# A nanobody against the helices and loops of a DUF4440 protein

The surface this nanobody covers is made of short helical stretches, their adjoining loops and part of a strand. It belongs to a DUF4440 domain-containing protein from Alphaproteobacteria, and it sets valine and leucine side chains among lysines, an aspartate and exposed backbone groups.

Target: MAGNAETVIDLDKKRMQAMAKKDVATLQSVLADDLIYTHSSARLDTKKSLLDNMVSGSTVYTSVEPSDVKAQDLGDTVVLTGTCQIKVTSNGTPNAFGVRFTDVYARRDGRWQMVTWQSTRLPA

Starting nanobody (VHH): QLQLVESGGGLVQAGGSMRLSCAASGSIIGYSMGWHRQAPGKQRELVAAILGSYTLYDDSVKGRFTISRDNTKNTVYLQMNSLKVEDTAVYYCARGASASDPRRYWGQGTQVTVSS

Predicted structure:
């Protein structure tokens, strides 16, 4: 049976894939209602605004690829760190860049949910 | 080349209702679909969008407008209730870009005029 760390790593891979595939049903399930999503630009999103931007087309992810992911299993909390290569079009402007991230999942009522994302731009 | 054709616009009195339709020449499944509007002298602005079962609305139309889709007809609708003079604009249907197709498509627009 997979442990918490493995379960959350796999779930976060699905979440990143869902962003690129516009799989809103998966995102609605994985993202916590109280999500704090901090972009590498320091812009903040909530669950609602993150999804609204994807549905409106003001953000269009074409690739979200993690690497070097590590997990700290704290029981009902798992903290992920890693790097991520992102291709996204923001308001019509395409960007490709890497980030280093910290990503926090909490278990609530037997279900893992992403509660916090924080990222920092990697050097070009 | 995907084409989008809006219909259903026209003249309506304030407080009235109108339903816009947008027929696509090809499949719209898996794509975000939206309605935008442009009033004279203003920039085109998003009114509503839909992707799967997820919808979003501009605050000015929330509770009055409903976006929906009929996948069997490749058609998107905008039901507009409790219309206000401020809703007067040309309404455009749009299909958003995706990883599969980075192109954004627009319809020709349909005029909605709300008289007091």
């Amino acid at each position: 049976m997979a442990g918490n760390a493995e379960t959350v790593i796999d779930l976060d891979k699905k979440r990143m894939q869902a962003m690129a595939k516009k799989d809103v049903a998966t995102l609605q399930s994985v993202l916590a209602d109280d999500l704090i999503y901090t972009h590498s630009s320091a812009r903040l999103d909530t669950k609602k605004s993150l999804l609204d931007n994807m549905v409106s087309g003001s953000t269009v992810y074409t690739s979200v690829e993690p690497s070097d992911v590590k997990a700290q299993d704290l029981g009902d909390t798992v903290v992920l760190t890693g790097t991520c290569q992102i291709k996204v079009t923001s308001n019509g402007t395409p960007n490709a860049f890497g980030v280093r991230f910290t990503d926090v999942y909490a278990r609530r009522d037997g279900r893992w949910q992403m509660v916090t994302w924080q990222s920092t731009r990697l050097p070009a | 080349q995907l084409q989008l054709v809006e219909s259903g616009g026209g003249l309506v009195q304030a407080g009235g209702s109108m339903r816009l339709s947008c027929a696509a020449s090809g499949s719209i499944i898996g794509y975000s679909m939206g309605w935008h509007r442009q009033a004279p002298g203003k920039q085109r602005e998003l009114v509503a969008a839909i992707l799967g079962s997820y919808t979003l609305y501009d605050d000015s139309v929330k509770g009055r407008f409903t976006i929906s889709r009929d996948n069997t007809k490749n058609t998107v609708y905008l039901q507009m209730n409790s219309l206000k003079v401020e809703d007067t604009a040309v309404y455009y249907c749009a299909r958003g870009a995706s990883a599969s197709d980075p192109r954004r498509y627009w319809g020709q627009g349909t005029q909605v005029t709300v008289s007091s």

Residues are numbered sequentially along each chain, not by an antibody scheme. All structures and binding changes here come from computational prediction, not from measurement.

In the starting design, target Val55 meets Ala49, Leu51, Tyr54 and Leu56 of the binder's CDR2, and its backbone forms a hydrogen bond with Ser32 of CDR1. Framework Leu46 rests on target Ser56, and Ala99 of CDR3 on target Thr62. Each mutant is made from the running best and compared with it, beginning with this design.

## CDR3 beside the target's strand

A99P leaves predicted binding about the same. Binder Ala99 lies against target Thr62, whereas proline only grazes Ala20 and Lys21. Binder Arg104 gains a hydrogen bond to the backbone of target Ser56, while binder Leu46 and Ala49 lose their packing. Gains and losses may cancel, and the starting design stays.

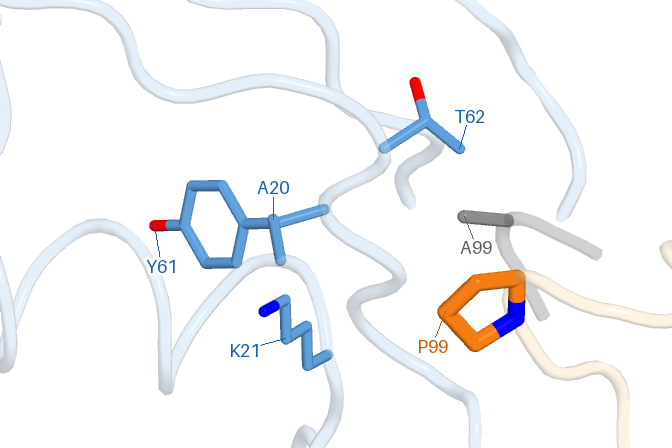
A99P, with the old side chain in gray, the new one in orange and target Ala20, Lys21, Tyr61 and Thr62 in blue. The close-ups each come from a single predicted structure, whose polar contacts are dashed; some don't hold up in repeat predictions, and the text doesn't count them.

A97R is predicted to be harmful. Alanine at this CDR3 position brushes target Lys22 and Val60, and arginine brushes only Lys22. The nanobody shifts, making backbone hydrogen bonds from its Ala99 and Ser100 to target Val55 and Ser56. These apparently fail to repay the loss of the binder's Ser32 hydrogen bond and its Leu46 and Ala49 packing.

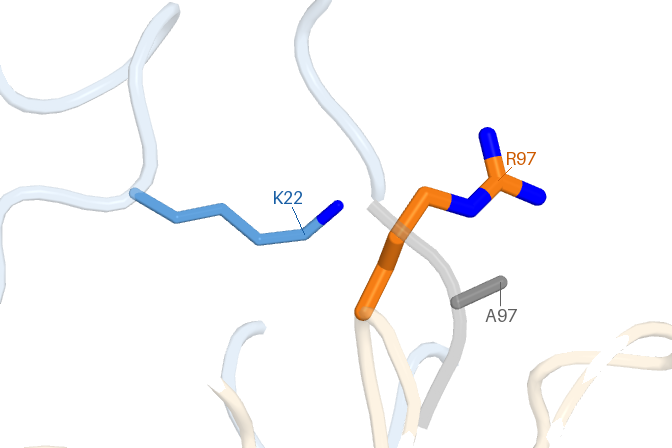
A97R beside target Lys22, with the old binder laid onto the new pose.

## CDR2 over the helical patch

With Y54I, predicted binding is much weaker. Binder Tyr54 spreads across target Val24, Gln28, Leu51, Asp52 and Val55, and forms hydrogen bonds with Asp52 and the Lys48 backbone. Isoleucine retains only the valine contacts, which suggests that hydrophobicity cannot replace the reach and polar tip of tyrosine.

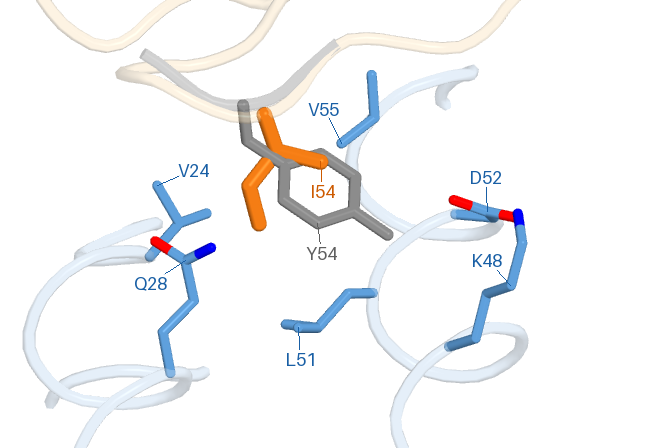
Y54I among target Val24, Gln28, Lys48, Leu51, Asp52 and Val55.

The predicted effect of L51E is strongly negative. Binder Leu51 nestles against target Lys22, Val24 and Val55, and with glutamate there the nanobody cannot be placed reliably. Despite the nearby lysine, removing a carboxylate from water to set it against valines is probably too costly.

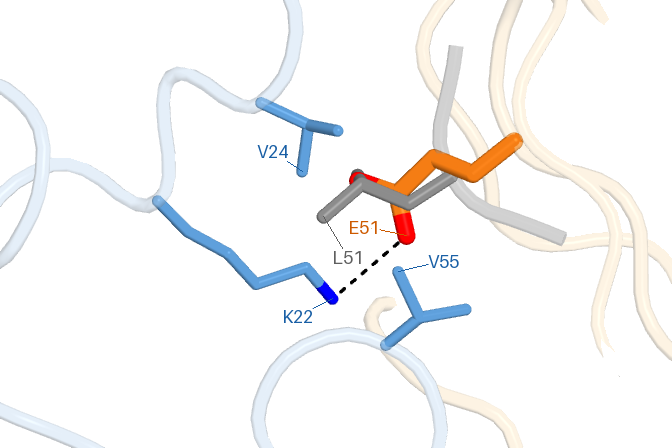
L51E with target Lys22, Val24 and Val55.

A49L is predicted to be very harmful. The small methyl group of binder Ala49 touches target Val55, while the leucine mutant yields no dependable complex. A lack of room for the branched side chain is a plausible cause.

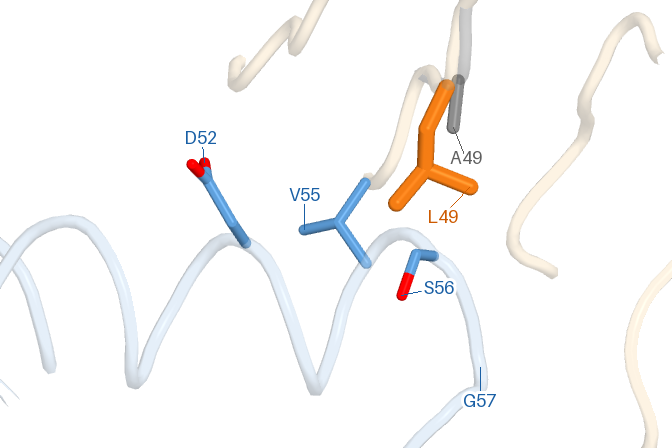
A49L laid onto the earlier pose, near target Asp52, Val55, Ser56 and Gly57.

## Around target Asp52, Val55 and Ser56

G96L strengthens predicted binding and becomes the running best. Gly96 in CDR3 has no steady partner, but leucine reaches target Ser56. Binder Ser32 adds a hydrogen bond to target Lys22 and packing against Val55, while binder Leu46 and Leu56 release target Ser56, and binder Ala49 leaves Val55. The benefit could come from the new side chain or from this resettling.

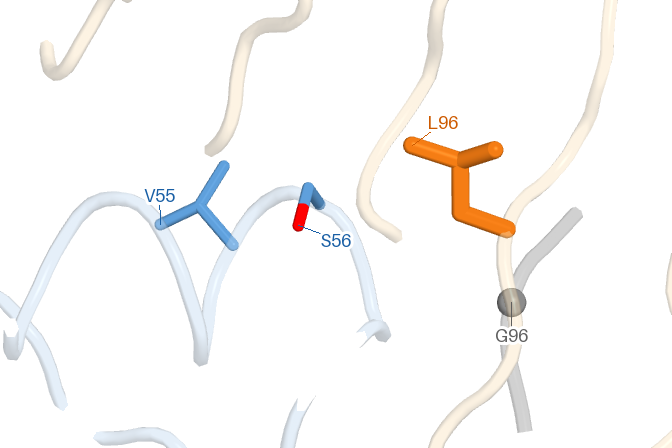
G96L next to target Val55 and Ser56.

Y54K makes predicted binding far weaker. The tyrosine's broad packing and its hydrogen bonds to target Lys48 and Asp52 give way to an uncertain placement of the whole binder. Lysine could in principle pair with Asp52, but a flexible charged chain seems a poor substitute for a flat ring.

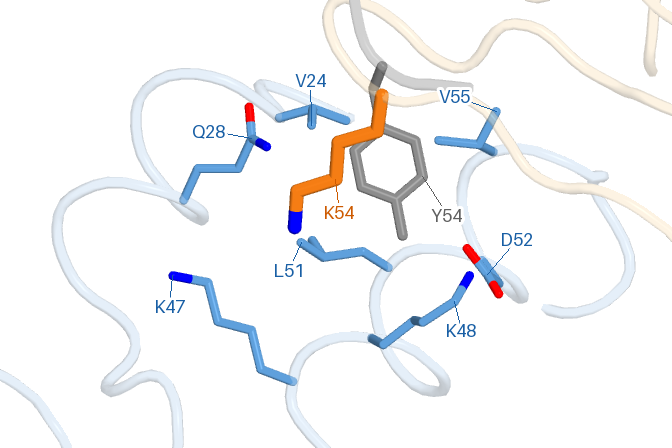
Y54K laid onto the earlier pose, with target residues including Val24, Lys48, Asp52 and Val55.

L96A is predicted to be harmless, though without benefit, so Leu96 stays. Where leucine presses on target Ser56, alanine only skims Lys22, Val55, Ser56 and Gly57, and binder Arg104 gains a hydrogen bond to the Ser56 backbone. Leucine's bulk thus looks dispensable, either because that bond compensates or because replacing a flexible glycine matters more.

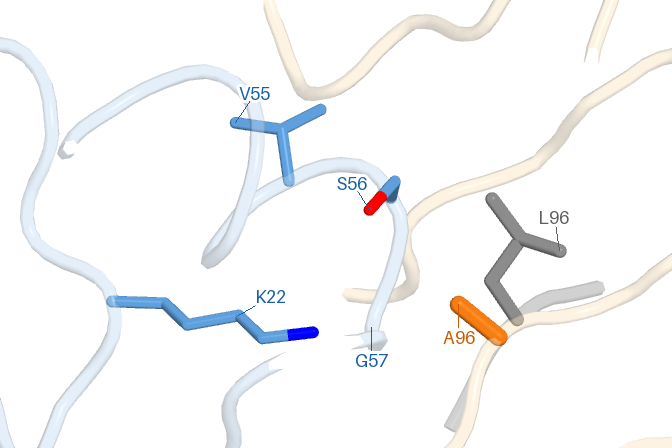
L96A with target Lys22, Val55, Ser56 and Gly57.

L56F has a large negative predicted effect. Leu56 of CDR2 lies on target Asp52 and Val55, and phenylalanine keeps Asp52 but trades Val55 for Ser56. Binder Leu46 regains target Ser56, yet binder Ser32 loses its Lys22 hydrogen bond and Val55 packing. The larger ring appears to disturb the fit around the valine.

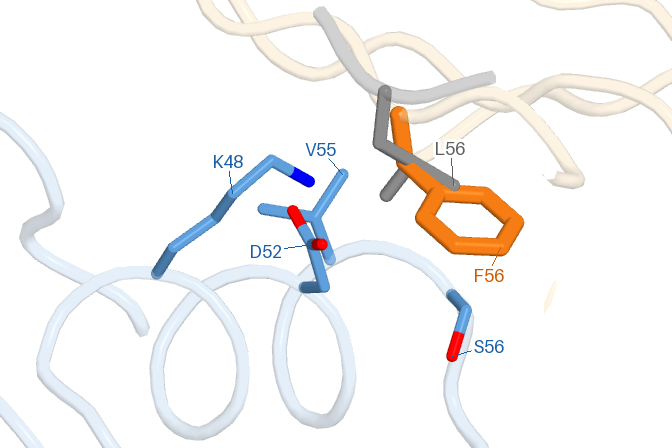
L56F beside target Lys48, Asp52, Val55 and Ser56.

Predicted binding is much weaker for Y54F. The ring still meets target Val24, Gln28 and Val55, but the hydrogen bonds to Asp52 and the Lys48 backbone disappear, along with packing on target Leu51. Since the substitution removes only a hydroxyl, that group probably supplies much of the tyrosine's value.

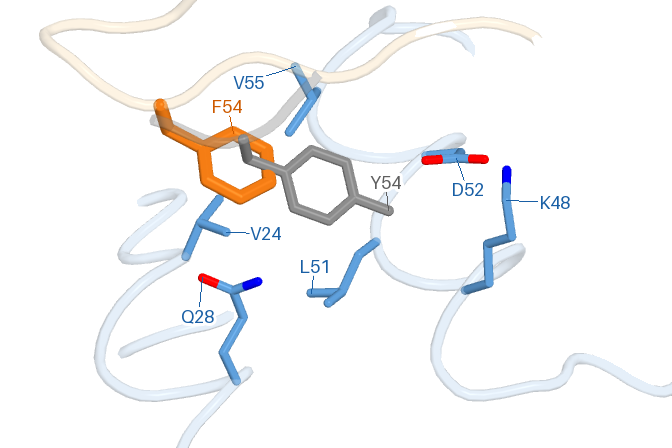
Y54F among target Val24, Gln28, Lys48, Leu51, Asp52 and Val55.

L56N weakens predicted binding. Asparagine preserves the leucine's contact with target Asp52 and loses the one with Val55. The side chains are similar in size, so the likely shortcoming is that a polar amide offers the valine little nonpolar surface.

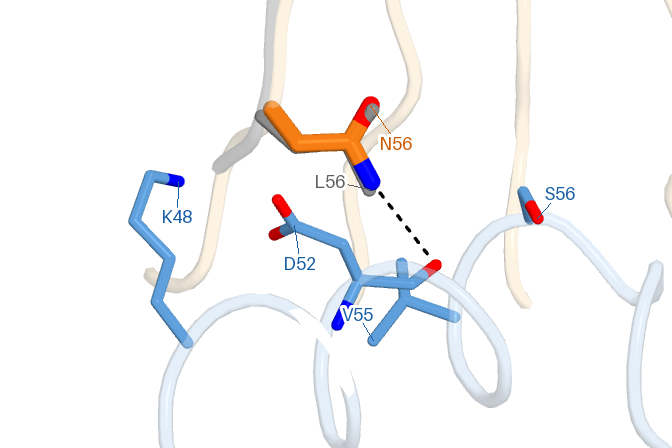
L56N with target Lys48, Asp52, Val55 and Ser56.

## From the target's Lys22 loop across the helical patch

A99P, now made alongside Leu96, is predicted to be helpful and joins the running best. In place of alanine's contact with target Thr62, proline settles against Ala20, Lys21, Lys22 and Val60. In the starting design the same ring hardly reaches this surface, so its value seems to depend on how the rest of CDR3 presents it.

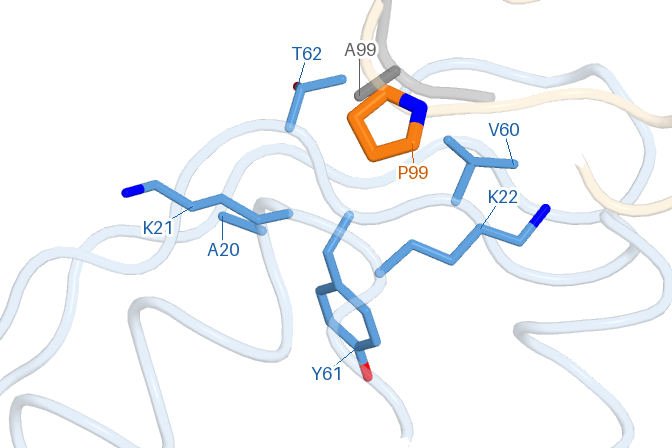
A99P with target Ala20, Lys21, Lys22, Val60, Tyr61 and Thr62.

L51D is predicted to be severely harmful. The binder moves, and position 51 abandons target Lys22, Val24 and Val55 for contact with Gln28 and a salt bridge to Arg111. The backbone of binder Ala97 also loses a hydrogen bond to target Lys22. As with glutamate, the valine patch appears to reject a negative charge, and an ion pair elsewhere does not make up for it.

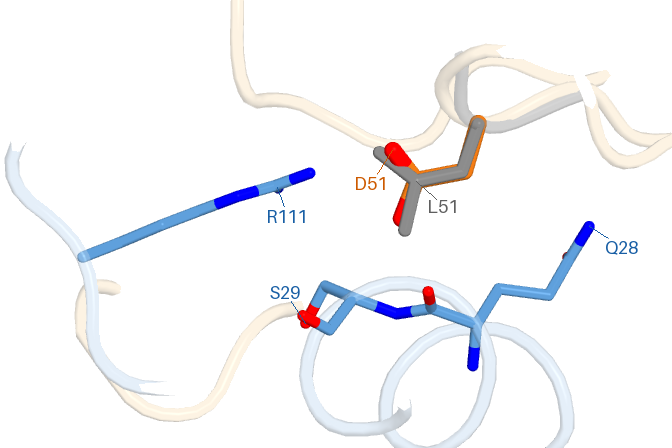
L51D near target Gln28, Ser29 and Arg111, with the old binder laid onto the new pose.

For L56K, the predicted effect is negative. Like asparagine, lysine stays against target Asp52 and gives up Val55. No salt bridge forms with the aspartate, and the result again points to the leucine's nonpolar contact as the useful one.

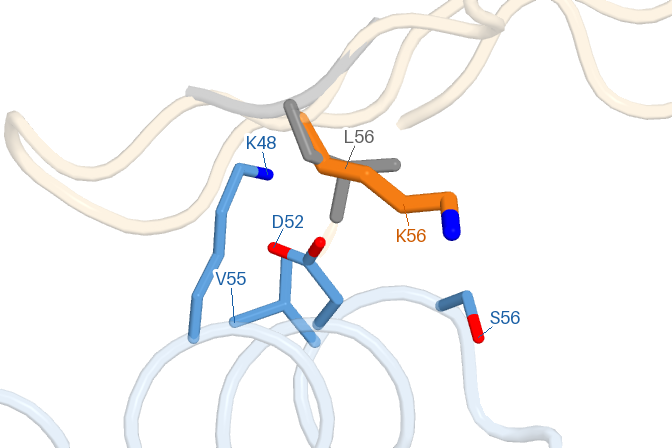
L56K beside target Lys48, Asp52, Val55 and Ser56.

G30D+L51F+A97R gives stronger predicted binding, and all three substitutions are carried forward. Position 30 in CDR1 makes no lasting contact as glycine or aspartate. Binder Phe51 covers target Lys22, Val24 and Val55 as leucine does, with a broader nonpolar face. Binder Arg97 lies along target Gly57 and Gly92, replacing alanine's backbone hydrogen bond to Lys22. No single substitution can be credited, and A97R alone is predicted to harm the starting design.

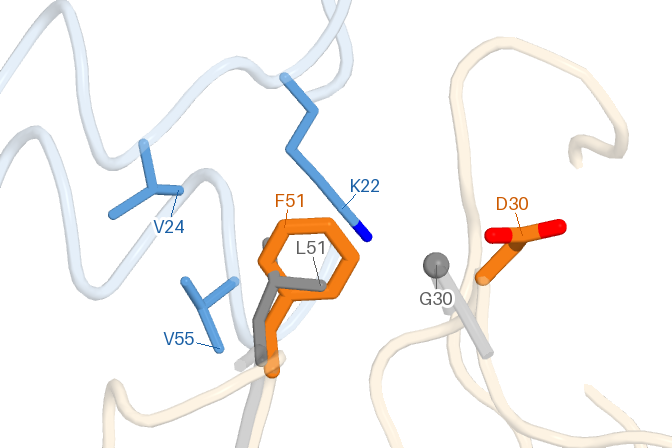
L51F and G30D, with target Lys22, Val24 and Val55.

## CDR1 and CDR3 along the target's loops and strand

S32R sharply weakens predicted binding. Binder Ser32 fits against target Val55 while forming hydrogen bonds with its backbone and with Lys22. Arginine leaves no trustworthy arrangement of the complex, probably because it is too long for the space and brings a positive charge close to the lysine.

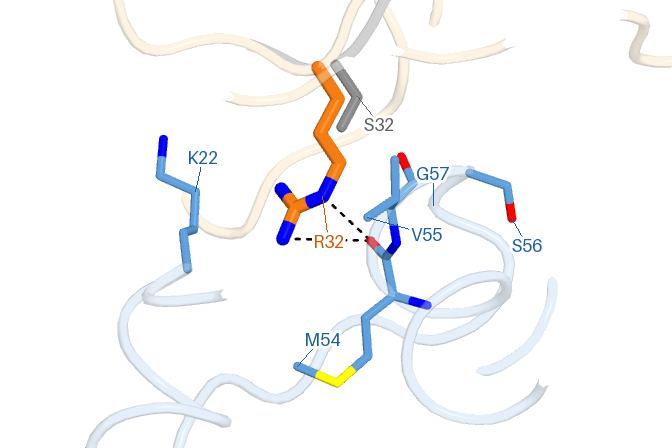
S32R with target Lys22, Met54, Val55, Ser56 and Gly57.

The predicted effect of P99G is roughly neutral, and Pro99 is retained. Proline's packing on target Lys22 and Val60 dwindles to glancing contact with Val60 and Thr62. Binder Arg97 picks up target Asn91, while binder Tyr54 loses its hydrogen bond to the Lys48 backbone. The contacts do not clearly explain why these losses cost so little.

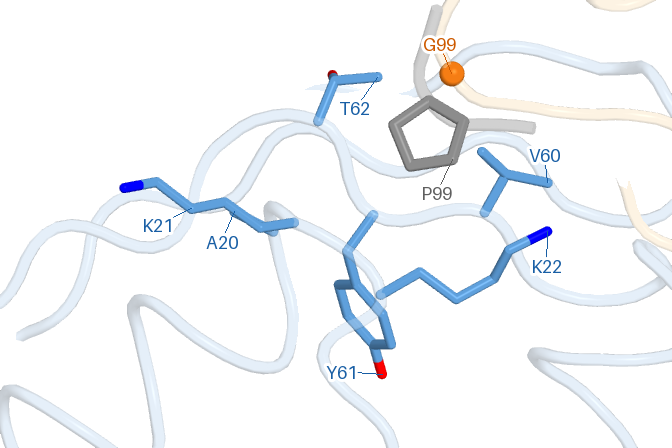
P99G near target Ala20, Lys21, Lys22, Val60, Tyr61 and Thr62.

With Y54G+R97F+P99D, predicted binding is far weaker. The substitutions remove the tyrosine from the helical patch, the arginine from target Gly57 and Gly92, and the proline from target Lys22 and Val60, and no credible docking remains. Other mutants at position 54 make the missing tyrosine the leading suspect, but the effects cannot be separated.

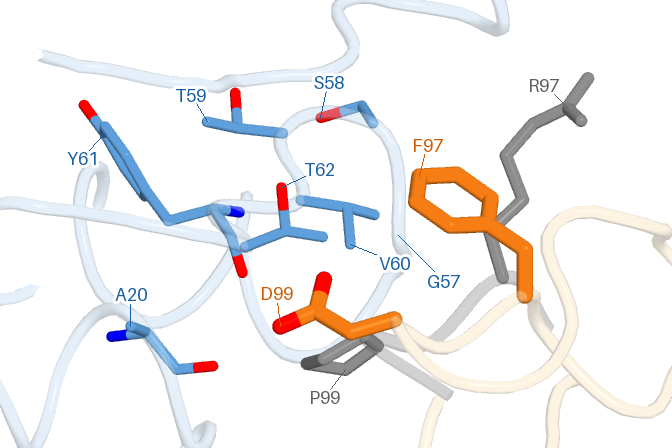
P99D and R97F laid onto the earlier pose, with target Ala20 and Gly57 through Thr62.

## The whole interface

The best design overall is G30D+L51F+G96L+A97R+A99P. Its predicted binding is much stronger than that of the starting nanobody, and its interface is modelled with confidence.

Final nanobody: QLQLVESGGGLVQAGGSMRLSCAASGSIIDYSMGWHRQAPGKQRELVAAIFGSYTLYDDSVKGRFTISRDNTKNTVYLQMNSLKVEDTAVYYCARLRSPSDPRRYWGQGTQVTVSS

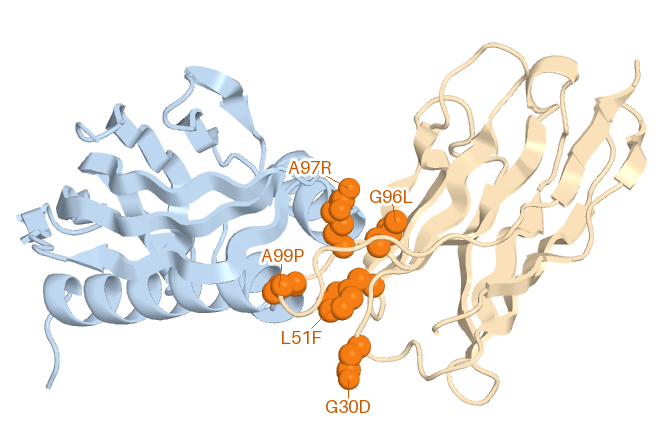
The final complex, with the target in pale blue, the binder in pale orange and the side chains that differ from the start as orange spheres.

The predictions favor a binder that surrounds target Val55 and Val24 with nonpolar surface and makes hydrogen bonds at the edges of that patch. At binder position 54 they call for tyrosine, with its ring on the helices and its hydroxyl available to target Asp52. Position 51 suits a hydrophobic leucine or phenylalanine, position 56 a leucine that reaches target Val55, and position 32 a small serine bonded to target Lys22 and the Val55 backbone.

CDR3 appears more forgiving. Leucine is favored over glycine at 96, with alanine doing about as well as leucine. Proline at 99 helps in one setting, and arginine at 97 is supported only in combination. The predictions argue against acidic residues at 51, polar, charged or aromatic replacements at 56, bulky side chains at 32 and 49, and the loss of tyrosine at 54, even to phenylalanine.